Engineer: The target is small ribosomal subunit protein bS16 from Spirochaetales: MSARIRLKKFGTKKRPYYRIVIMDSRAPRDGKTIDEVGIYHPIAAEGSQVSFDAEKVKSWLSKGAQPTDTVRKILNNSNFTF

The starting antibody Fv, numbered sequentially along each chain, is: VH: QVQLQQSGPRLVRPSQTLSLTCAISGDSISNEDVIWSWIRQSPSRGLEWLGRTNVGPDGWDDYAVSVKSRITVNPDTSRNQFTLQLNSVTPEDTALYYCARSPDTKRNPATYFDYWGQGTLVTVSS VL: QSALTQPASVSGSPGQSITISCTGTSSDIGAGNYVSWYQQHPDKAPKVLLYEVSKRPSGVSSRFSGSKSGNTASLTISGLQAEDQADYHCSSLDYVHRPVFGGGTKLTVL

In silico complex, binder last:
Amino acid sequence: MSARIRLKKFGTKKRPYYRIVIMDSRAPRDGKTIDEVGIYHPIAAEGSQVSFDAEKVKSWLSKGAQPTDTVRKILNNSNFTF
Amino acid sequence: QVQLQQSGPRLVRPSQTLSLTCAISGDSISNEDVIWSWIRQSPSRGLEWLGRTNVGPDGWDDYAVSVKSRITVNPDTSRNQFTLQLNSVTPEDTALYYCARSPDTKRNPATYFDYWGQGTLVTVSS
Amino acid sequence: QSALTQPASVSGSPGQSITISCTGTSSDIGAGNYVSWYQQHPDKAPKVLLYEVSKRPSGVSSRFSGSKSGNTASLTISGLQAEDQADYHCSSLDYVHRPVFGGGTKLTVL
């Protein structure tokens, strides 16, 4: 199975809000999610922009899920250890 | 002054659909800066958030994992109200149901419920 | 089962201060600063007392204050009054920003 860790739109243009989700790499952008692991709220106050379950993220990485470049940057900026 | 007035049946049989309505005055269901929620309260589980909706061109819904296979929150912009539909109910769905509003701004997500409906006690039994 | 743990009951005498705890995990209270507190009198809907840990809406007495340390949030009521007798509920967003609640605490004013 080829799984991706990517952002899925949750909010609006004025309030951009993303869930960090696990999806099949062949699924369309608006397709079915396998799991939800976090949130990214880019216009929130400093320290409140990112939230995720580190154990869930580690578990999916160990199963071979591949983060997008954007998710990788978010995790790195949040001091997540791959 | 924002007021949320609830209506709907108080008795529902198992396997049927629970439907409740929340009528809004003093605000619009289409207000982009607020989120509309359903919350229930039971002695065994306390308060439990069920789902929410934001209505507008970029509107969205969100549901608690425990009920997402059975729940729909339906806005009705023409009547300035929103409904809860909970399918395939069991006696465990017996609870006091509330509708509620949350402010939702560009920098602060909907983090609290500032206005609540009066509550509707729904009993699920044969 | 409630997602957040509160004591079932607390009590105090008029004029005293009391504190109600609300304990979660790193996946909710520990994940951000989105704790809110609600007061609920018998047969009434909840009413918000605090949001974002310690912010008070207009019209809420300064006798109510809030704080958070790690995975535990606290509501403190100073100068306890008879009308403070009610149920108190905490809430937080979880790591995907869905609301979760505590089990509630019954405050008795002796």
């Amino acid at each position: 199975m080829s799984a991706r860790i990517r952002l899925k739109k949750f909010g609006t243009k004025k309030r951009p809000y993303y869930r960090i989700v696990i999806m099949d790499s062949r699924a369309p952008r608006d397709g079915k999610t396998i799991d939800e692991v976090g949130i990214y709220h880019p216009i929130a106050a400093e320290g409140s922009q990112v939230s995720f379950d580190a154990e869930k993220v580690k578990s999916w990485l160990s199963k071979g899920a591949q983060p997008t470049d954007t998710v990788r940057k978010i995790l790195n900026n949040s001091n997540f250890t791959f | 002054q924002v007021q949320l007035q609830q209506s709907g049946p108080r008795l529902v049989r198992p396997s049927q659909t629970l439907s409740l309505t929340c009528a809004i005055s003093g605000d619009s269901i289409s207000n982009e800066d607020v989120i509309w929620s359903w919350i229930r309260q039971s002695p065994s589980r306390g308060l439990e958030w069920l789902g929410r909706t934001n209505v507008g061109p970029d509107g969205w819904d969100d549901y608690a994992v425990s009920v997402k296979s059975r729940i729909t929150v339906n806005p009705d912009t023409s009547r300035n109200q929103f409904t809860l539909q909970l399918n395939s109910v069991t006696p465990e769905d017996t609870a006091l149901y509330y509708c509620a509003r949350s402010p939702d701004t560009k920098r602060n997500p909907a983090t609290y419920f500032d206005y609540w409906g009066q509550g509707t006690l729904v009993t699920v039994s044969s | 089962q409630s997602a957040l743990t509160q004591p079932a009951s607390v009590s105090g005498s008029p004029g005293q201060s009391i504190t109600i705890s609300c304990t979660g995990t790193s996946s909710d209270i520990g994940a951000g600063n989105y704790v809110s507190w609600y007061q609920q009198h018998p047969d009434k809907a909840p009413k918000v007392l605090l949001y974002e840990v310690s912010k008070r809406p207009s019209g809420v007495s300064s006798r109510f204050s809030g704080s958070k340390s790690g995975n535990t949030a606290s509501l403190t009521i100073s100068g306890l009054q008879a009308e403070d007798q009610a149920d108190y509920h905490c809430s937080s967003l979880d790591y995907v920003h869905r609301p979760v609640f505590g089990g509630g605490t019954k405050l008795t004013v002796l």

Analyst: All structures and outcomes here are computed predictions, not measurements.

Engineer: Can I order VH T111S + VL H97F without worrying about losing binding?

Analyst: Yes, predicted binding improves greatly, and this variant becomes the parent. In CDR-L3, VL Phe97 gives up histidine's hydrogen bond to target Tyr17 but packs against Tyr17, Ile39 and now His41. The pose shifts, and VH Arg52 bonds to that tyrosine instead. VH position 111 makes no steady contact either way, so phenylalanine is the likelier cause, though it is not isolated.

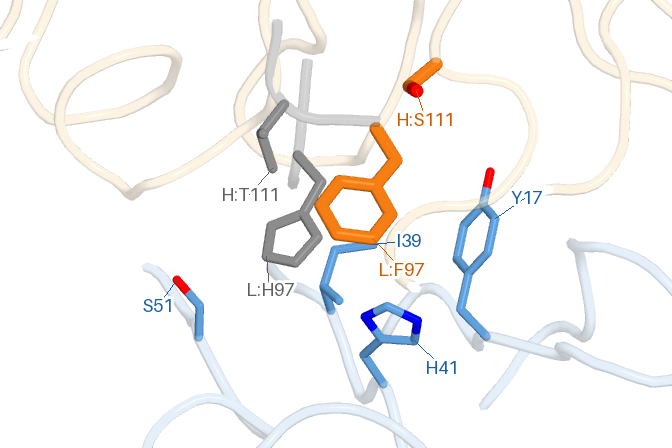
VL H97F and VH T111S, with old side chains gray, new ones orange, and target Tyr17, Ile39, His41 and Ser51 blue. Throughout, dashed lines are the polar contacts of just the one model drawn; the text counts only contacts that most of the models share.

Engineer: Compare VH W60Y + VH K106E + VL F97G with the parent: which binds more tightly?

Analyst: The parent, by a large predicted margin. VL Gly97 has no ring to pack, VH Tyr60 loses tryptophan's hydrogen bond to the target's Gly11 backbone, and VH Glu106 bonds to target Tyr17 instead of Arg15. Any of these could contribute.

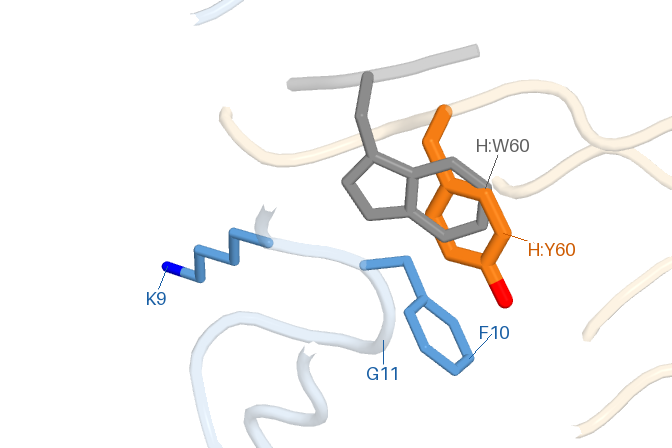
VH W60Y beside target Lys9, Phe10 and Gly11.

Engineer: So if I introduce VL F97M alone, does binding go down?

Analyst: Yes, predicted binding drops sharply. Methionine touches target Phe10, Tyr17 and Ile39 but misses His41, and VH Arg52 loses its hydrogen bond. This patch seems to prefer a flat ring to a flexible hydrophobic chain.

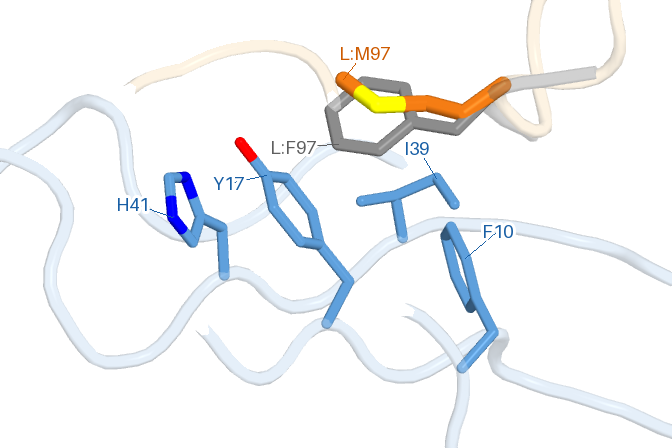
VL F97M with target Phe10, Tyr17, Ile39 and His41.

Engineer: Can I safely order VH R52I + VH P109S?

Analyst: No, binding is expected to fall steeply. In the parent, both residues hold target Tyr17, arginine by hydrogen bonding and proline by packing. The variant has no reliable pose, so its contacts are unknown.

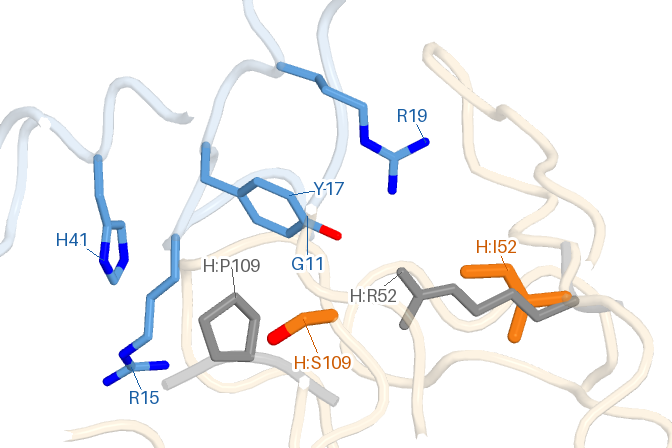
VH R52I and VH P109S laid onto the parent's pose, with target Gly11, Arg15, Tyr17, Arg19 and His41.

Engineer: Which binds more tightly, VH D104F + VH K106R + VL F97Q or the parent?

Analyst: The parent is predicted to, by far. VH Phe104 still lies against target Arg15 but cannot form aspartate's salt bridge, and VH Arg106 leaves that arginine. VL Gln97 loses target Tyr17 and His41, and the pose shifts. Both charge pairing and ring packing may matter.

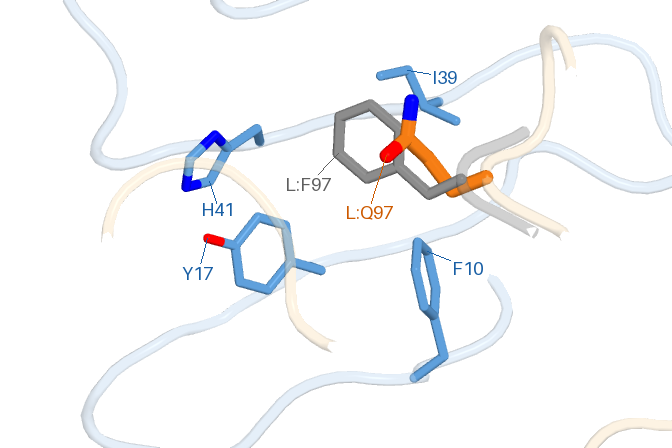
VL F97Q with target Phe10, Tyr17, Ile39 and His41.

Engineer: If I introduce VH D33N + VH W60Y + VL R98L, does binding go down?

Analyst: Yes, modelled binding drops heavily. The replacements remove VL Arg98, which pairs with target Glu36, and the tryptophan that bonds to target Gly11. The variant cannot be placed with confidence, so the cause stays uncertain.

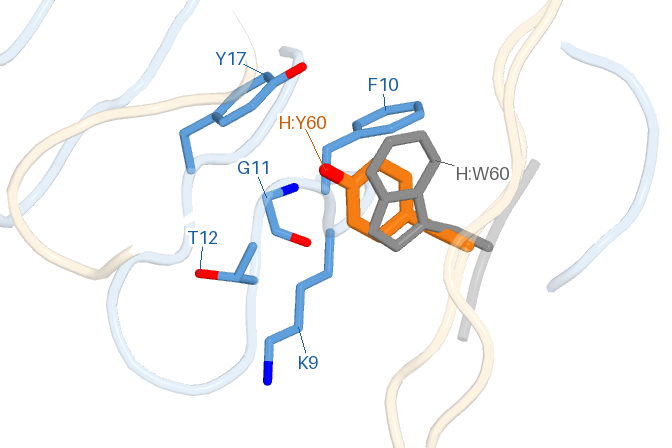
VH W60Y laid onto the parent's pose, near target Lys9, Phe10, Gly11, Thr12 and Tyr17.

Engineer: Can I order VH W60N + VL F97G without losing binding?

Analyst: No, predicted binding drops. VH Asn60 trades the bond to target Gly11 for hydrogen bonds with the Lys9 backbone, and packs against Lys8 and Phe10. VL Gly97, however, only grazes the target, and that loss may outweigh the new bonds.

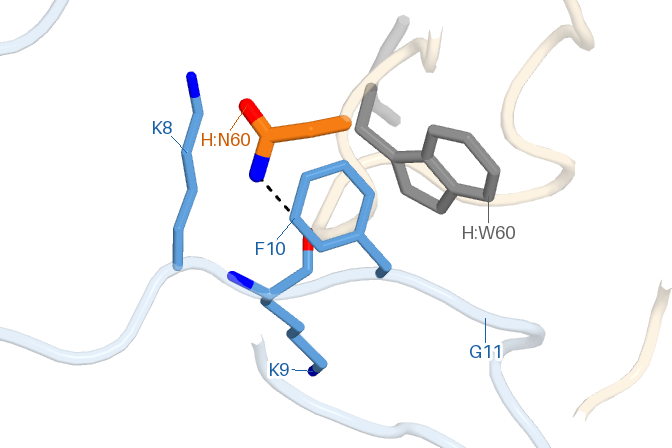
VH W60N beside target Lys8, Lys9, Phe10 and Gly11.

Engineer: How does VH V55L + VH W60I + VH K106G compare with the parent?

Analyst: The parent is predicted to bind more tightly. VH Ile60 hardly reaches target Phe10, and its side chain cannot hydrogen-bond. VH Gly106 bonds to target Tyr17 and His41 instead of Arg15, while VH position 55 still has no steady contact.

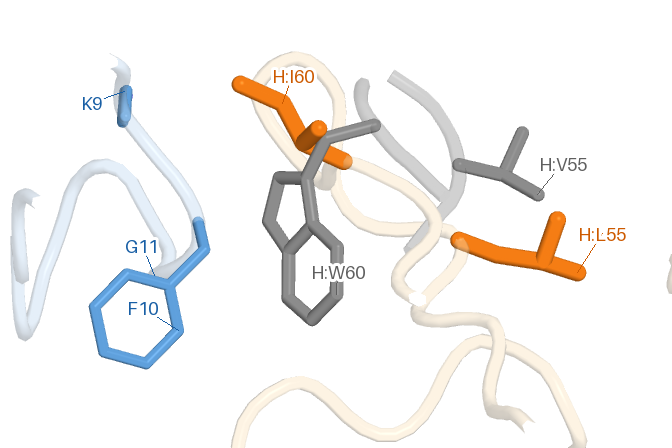
VH W60I and VH V55L with target Lys9, Phe10 and Gly11.

Engineer: Does binding go down with VH W60F + VH N108S?

Analyst: Yes, the predicted drop is large. VH Phe60 keeps the packing against target Phe10 and Gly11 but lacks tryptophan's hydrogen-bond donor. VH Ser108 loses only a glancing contact with target His41. That suggests the missing bond matters, although the two replacements are not separated.

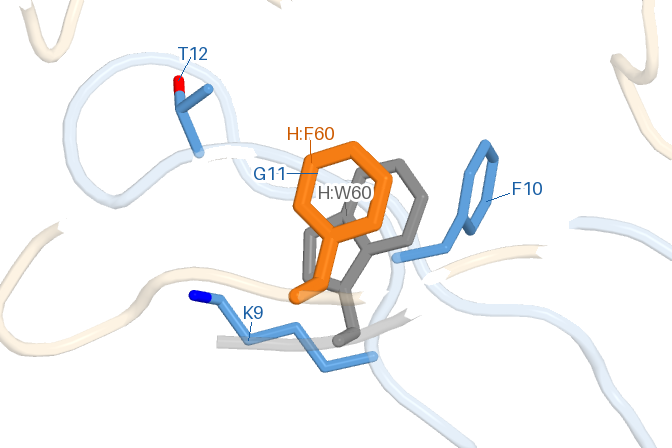
VH W60F with target Lys9, Phe10, Gly11 and Thr12.

Engineer: Is VH E32Y + VH D61K + VH K106R safe to order?

Analyst: No, expected binding is far weaker. In the parent, VH Glu32 forms a salt bridge with target Lys13. Removing acids and adding positive charge plausibly suits this basic surface poorly, but there is no dependable pose to confirm it.

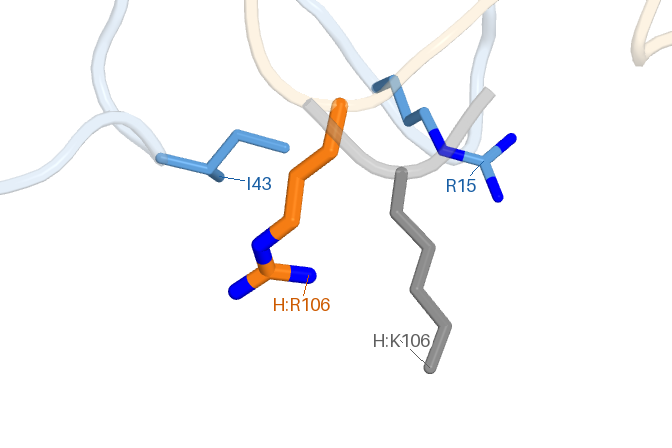
VH K106R laid onto the parent's pose, with target Arg15 and Ile43.

Engineer: Compare VH P57S + VH W60N + VL G32Y with the parent: which binds more tightly?

Analyst: The variant is predicted to, and it becomes the parent. VH Asn60 again bonds to the target's Lys9 backbone. VH Ser57, where proline made no steady contact, takes over the bond to target Gly11 and touches Thr12. VL Tyr32 newly reaches target Ser51. All three make new contacts, so none gets sole credit.

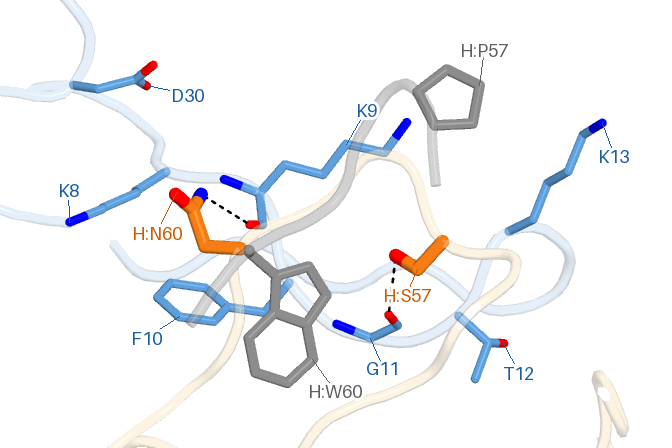
VH W60N and VH P57S along target Lys8 through Lys13.

Engineer: So if I introduce VH P109V + VL V96L + VL R98Y, does binding go down?

Analyst: Yes, computed binding falls sharply. VL Tyr98 hydrogen-bonds to target Arg19 and Glu36 but forfeits the Glu36 salt bridge, and VL Leu96 stops packing against both. VH Val109 still touches target His41, while VH Asp33 loses its salt bridges. Neutral bonds may be poor substitutes for these charge pairs.

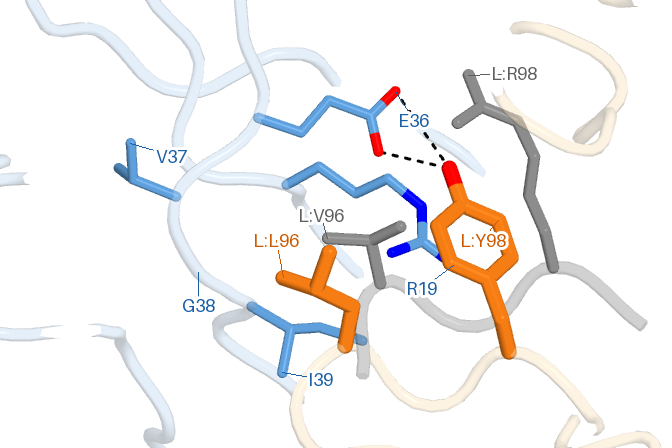
VL V96L and VL R98Y with target Arg19 and Glu36 through Ile39.

Engineer: Can I order VH S57P + VH N60Y without worry?

Analyst: No, binding is predicted to weaken. VH Pro57 loses serine's contacts, and VH Tyr60 bonds to target Gly11 rather than Lys9. The small polar pair holds the backbone at both places, which probably serves better than one large ring.

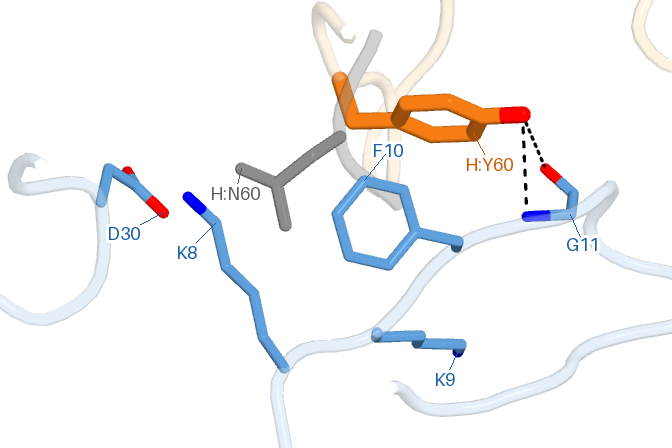
VH N60Y with target Lys8, Lys9, Phe10, Gly11 and Asp30.

Engineer: Which binds more tightly, VL Y95L or the parent?

Analyst: The variant, according to the prediction, so it becomes the parent. Tyrosine bonds to the target's Glu36 backbone and Lys56, and rests on Val37 and Gly38. Leucine instead packs against target Ser51, Phe52 and Asp53. A better fit there apparently outweighs the lost hydrogen bonds.

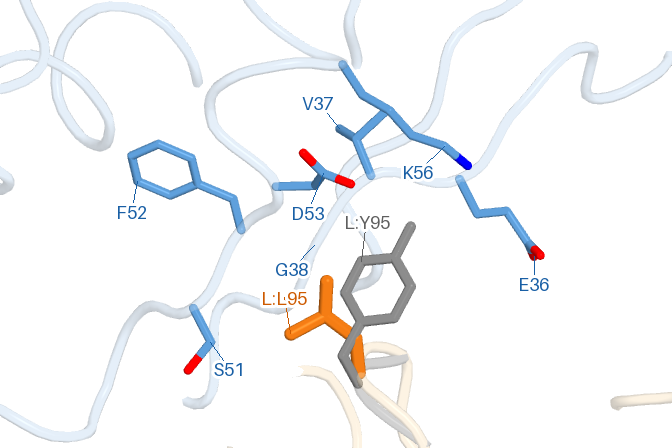
VL Y95L with target Glu36 through Gly38, Ser51 through Asp53, and Lys56.

Engineer: If I introduce VH G56K + VL F97M, does binding go down?

Analyst: Yes, predicted binding falls a long way. VL Met97 keeps only target Ile39, echoing methionine's earlier result. VH Lys56 gains contact with target Thr12, but VH Ile35 and VH Asp104 lose interactions there, and VH Ser57 loses its hydrogen bond.

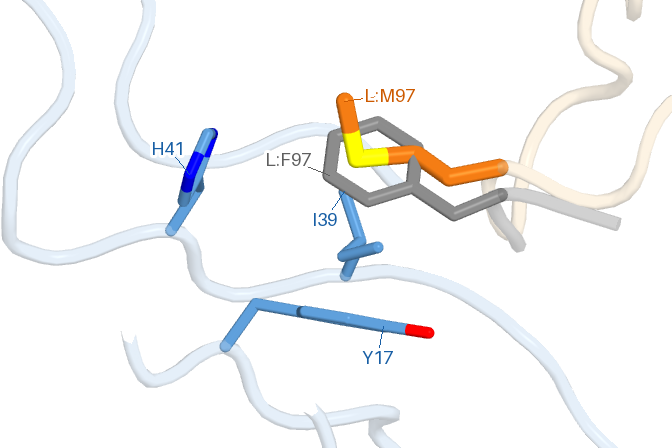
VL F97M beside target Tyr17, Ile39 and His41.

Engineer: Can I order VH N60W + VL Y32G + VL F97H without losing binding?

Analyst: No, restoring these starting residues is predicted to cost a great deal. The pose shifts, VH Trp60 lacks the bonds to target Lys9, VL Gly32 leaves target Ser51, and VL His97 retains only target Ile39.

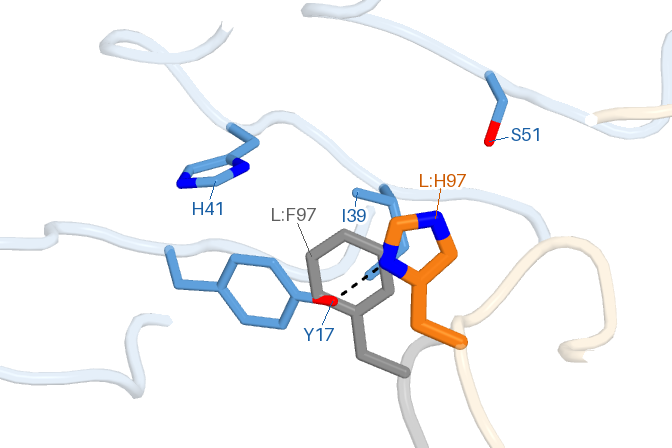
VL F97H with target Tyr17, Ile39, His41 and Ser51.

Engineer: Compare VL F97Y with the parent: which binds more tightly?

Analyst: Neither; their predicted binding is about equal, and the parent stays. Tyrosine preserves the packing against target Tyr17, Ile39 and His41. Its added hydrogen bond to His41 brings no clear gain, suggesting the ring does the work.

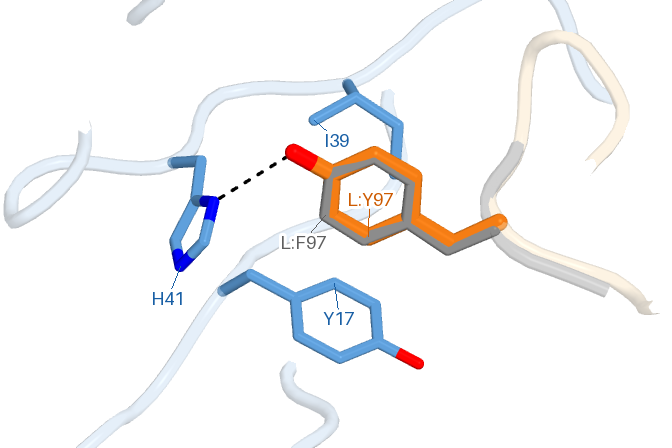
VL F97Y with target Tyr17, Ile39 and His41.

Engineer: Which design comes out best overall?

Analyst: The one carrying VH P57S + VH W60N + VH T111S + VL G32Y + VL Y95L + VL H97F. It has a confidently modelled interface and is predicted to bind far better than the start: VH: QVQLQQSGPRLVRPSQTLSLTCAISGDSISNEDVIWSWIRQSPSRGLEWLGRTNVGSDGNDDYAVSVKSRITVNPDTSRNQFTLQLNSVTPEDTALYYCARSPDTKRNPASYFDYWGQGTLVTVSS VL: QSALTQPASVSGSPGQSITISCTGTSSDIGAYNYVSWYQQHPDKAPKVLLYEVSKRPSGVSSRFSGSKSGNTASLTISGLQAEDQADYHCSSLDLVFRPVFGGGTKLTVL

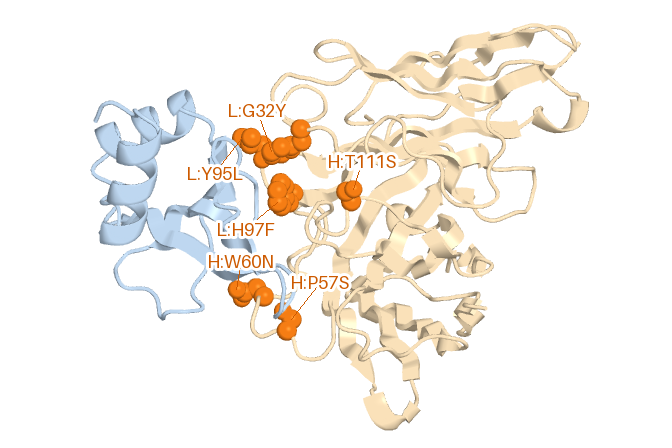
The final complex, with the target pale blue, the binder pale orange, and side chains that differ from the start as orange spheres.

Engineer: What does this target want from a binder?

Analyst: The predictions favor phenylalanine or tyrosine at VL 97, against target Tyr17, Ile39 and His41, and leucine over tyrosine at VL 95, against target Ser51 through Asp53. Single replacements support both choices.

Combined replacements point to small polar side chains, VH Ser57 and VH Asn60, bonding to the target backbone at Gly11 and Lys9, with VL Tyr32 on target Ser51. They also favor keeping the charge pairs: VH Asp33 and VH Asp104 at the target's basic Lys14–Arg15 loop, and VL Arg98 at target Glu36. VH Arg52's bond to target Tyr17 disappears in several weaker variants and looks worth preserving.

The predictions argue against methionine at VL 97 and, less directly, glycine, glutamine or histidine there. They also disfavor purely hydrophobic side chains at VH 60 and removing the acids that face the basic loop.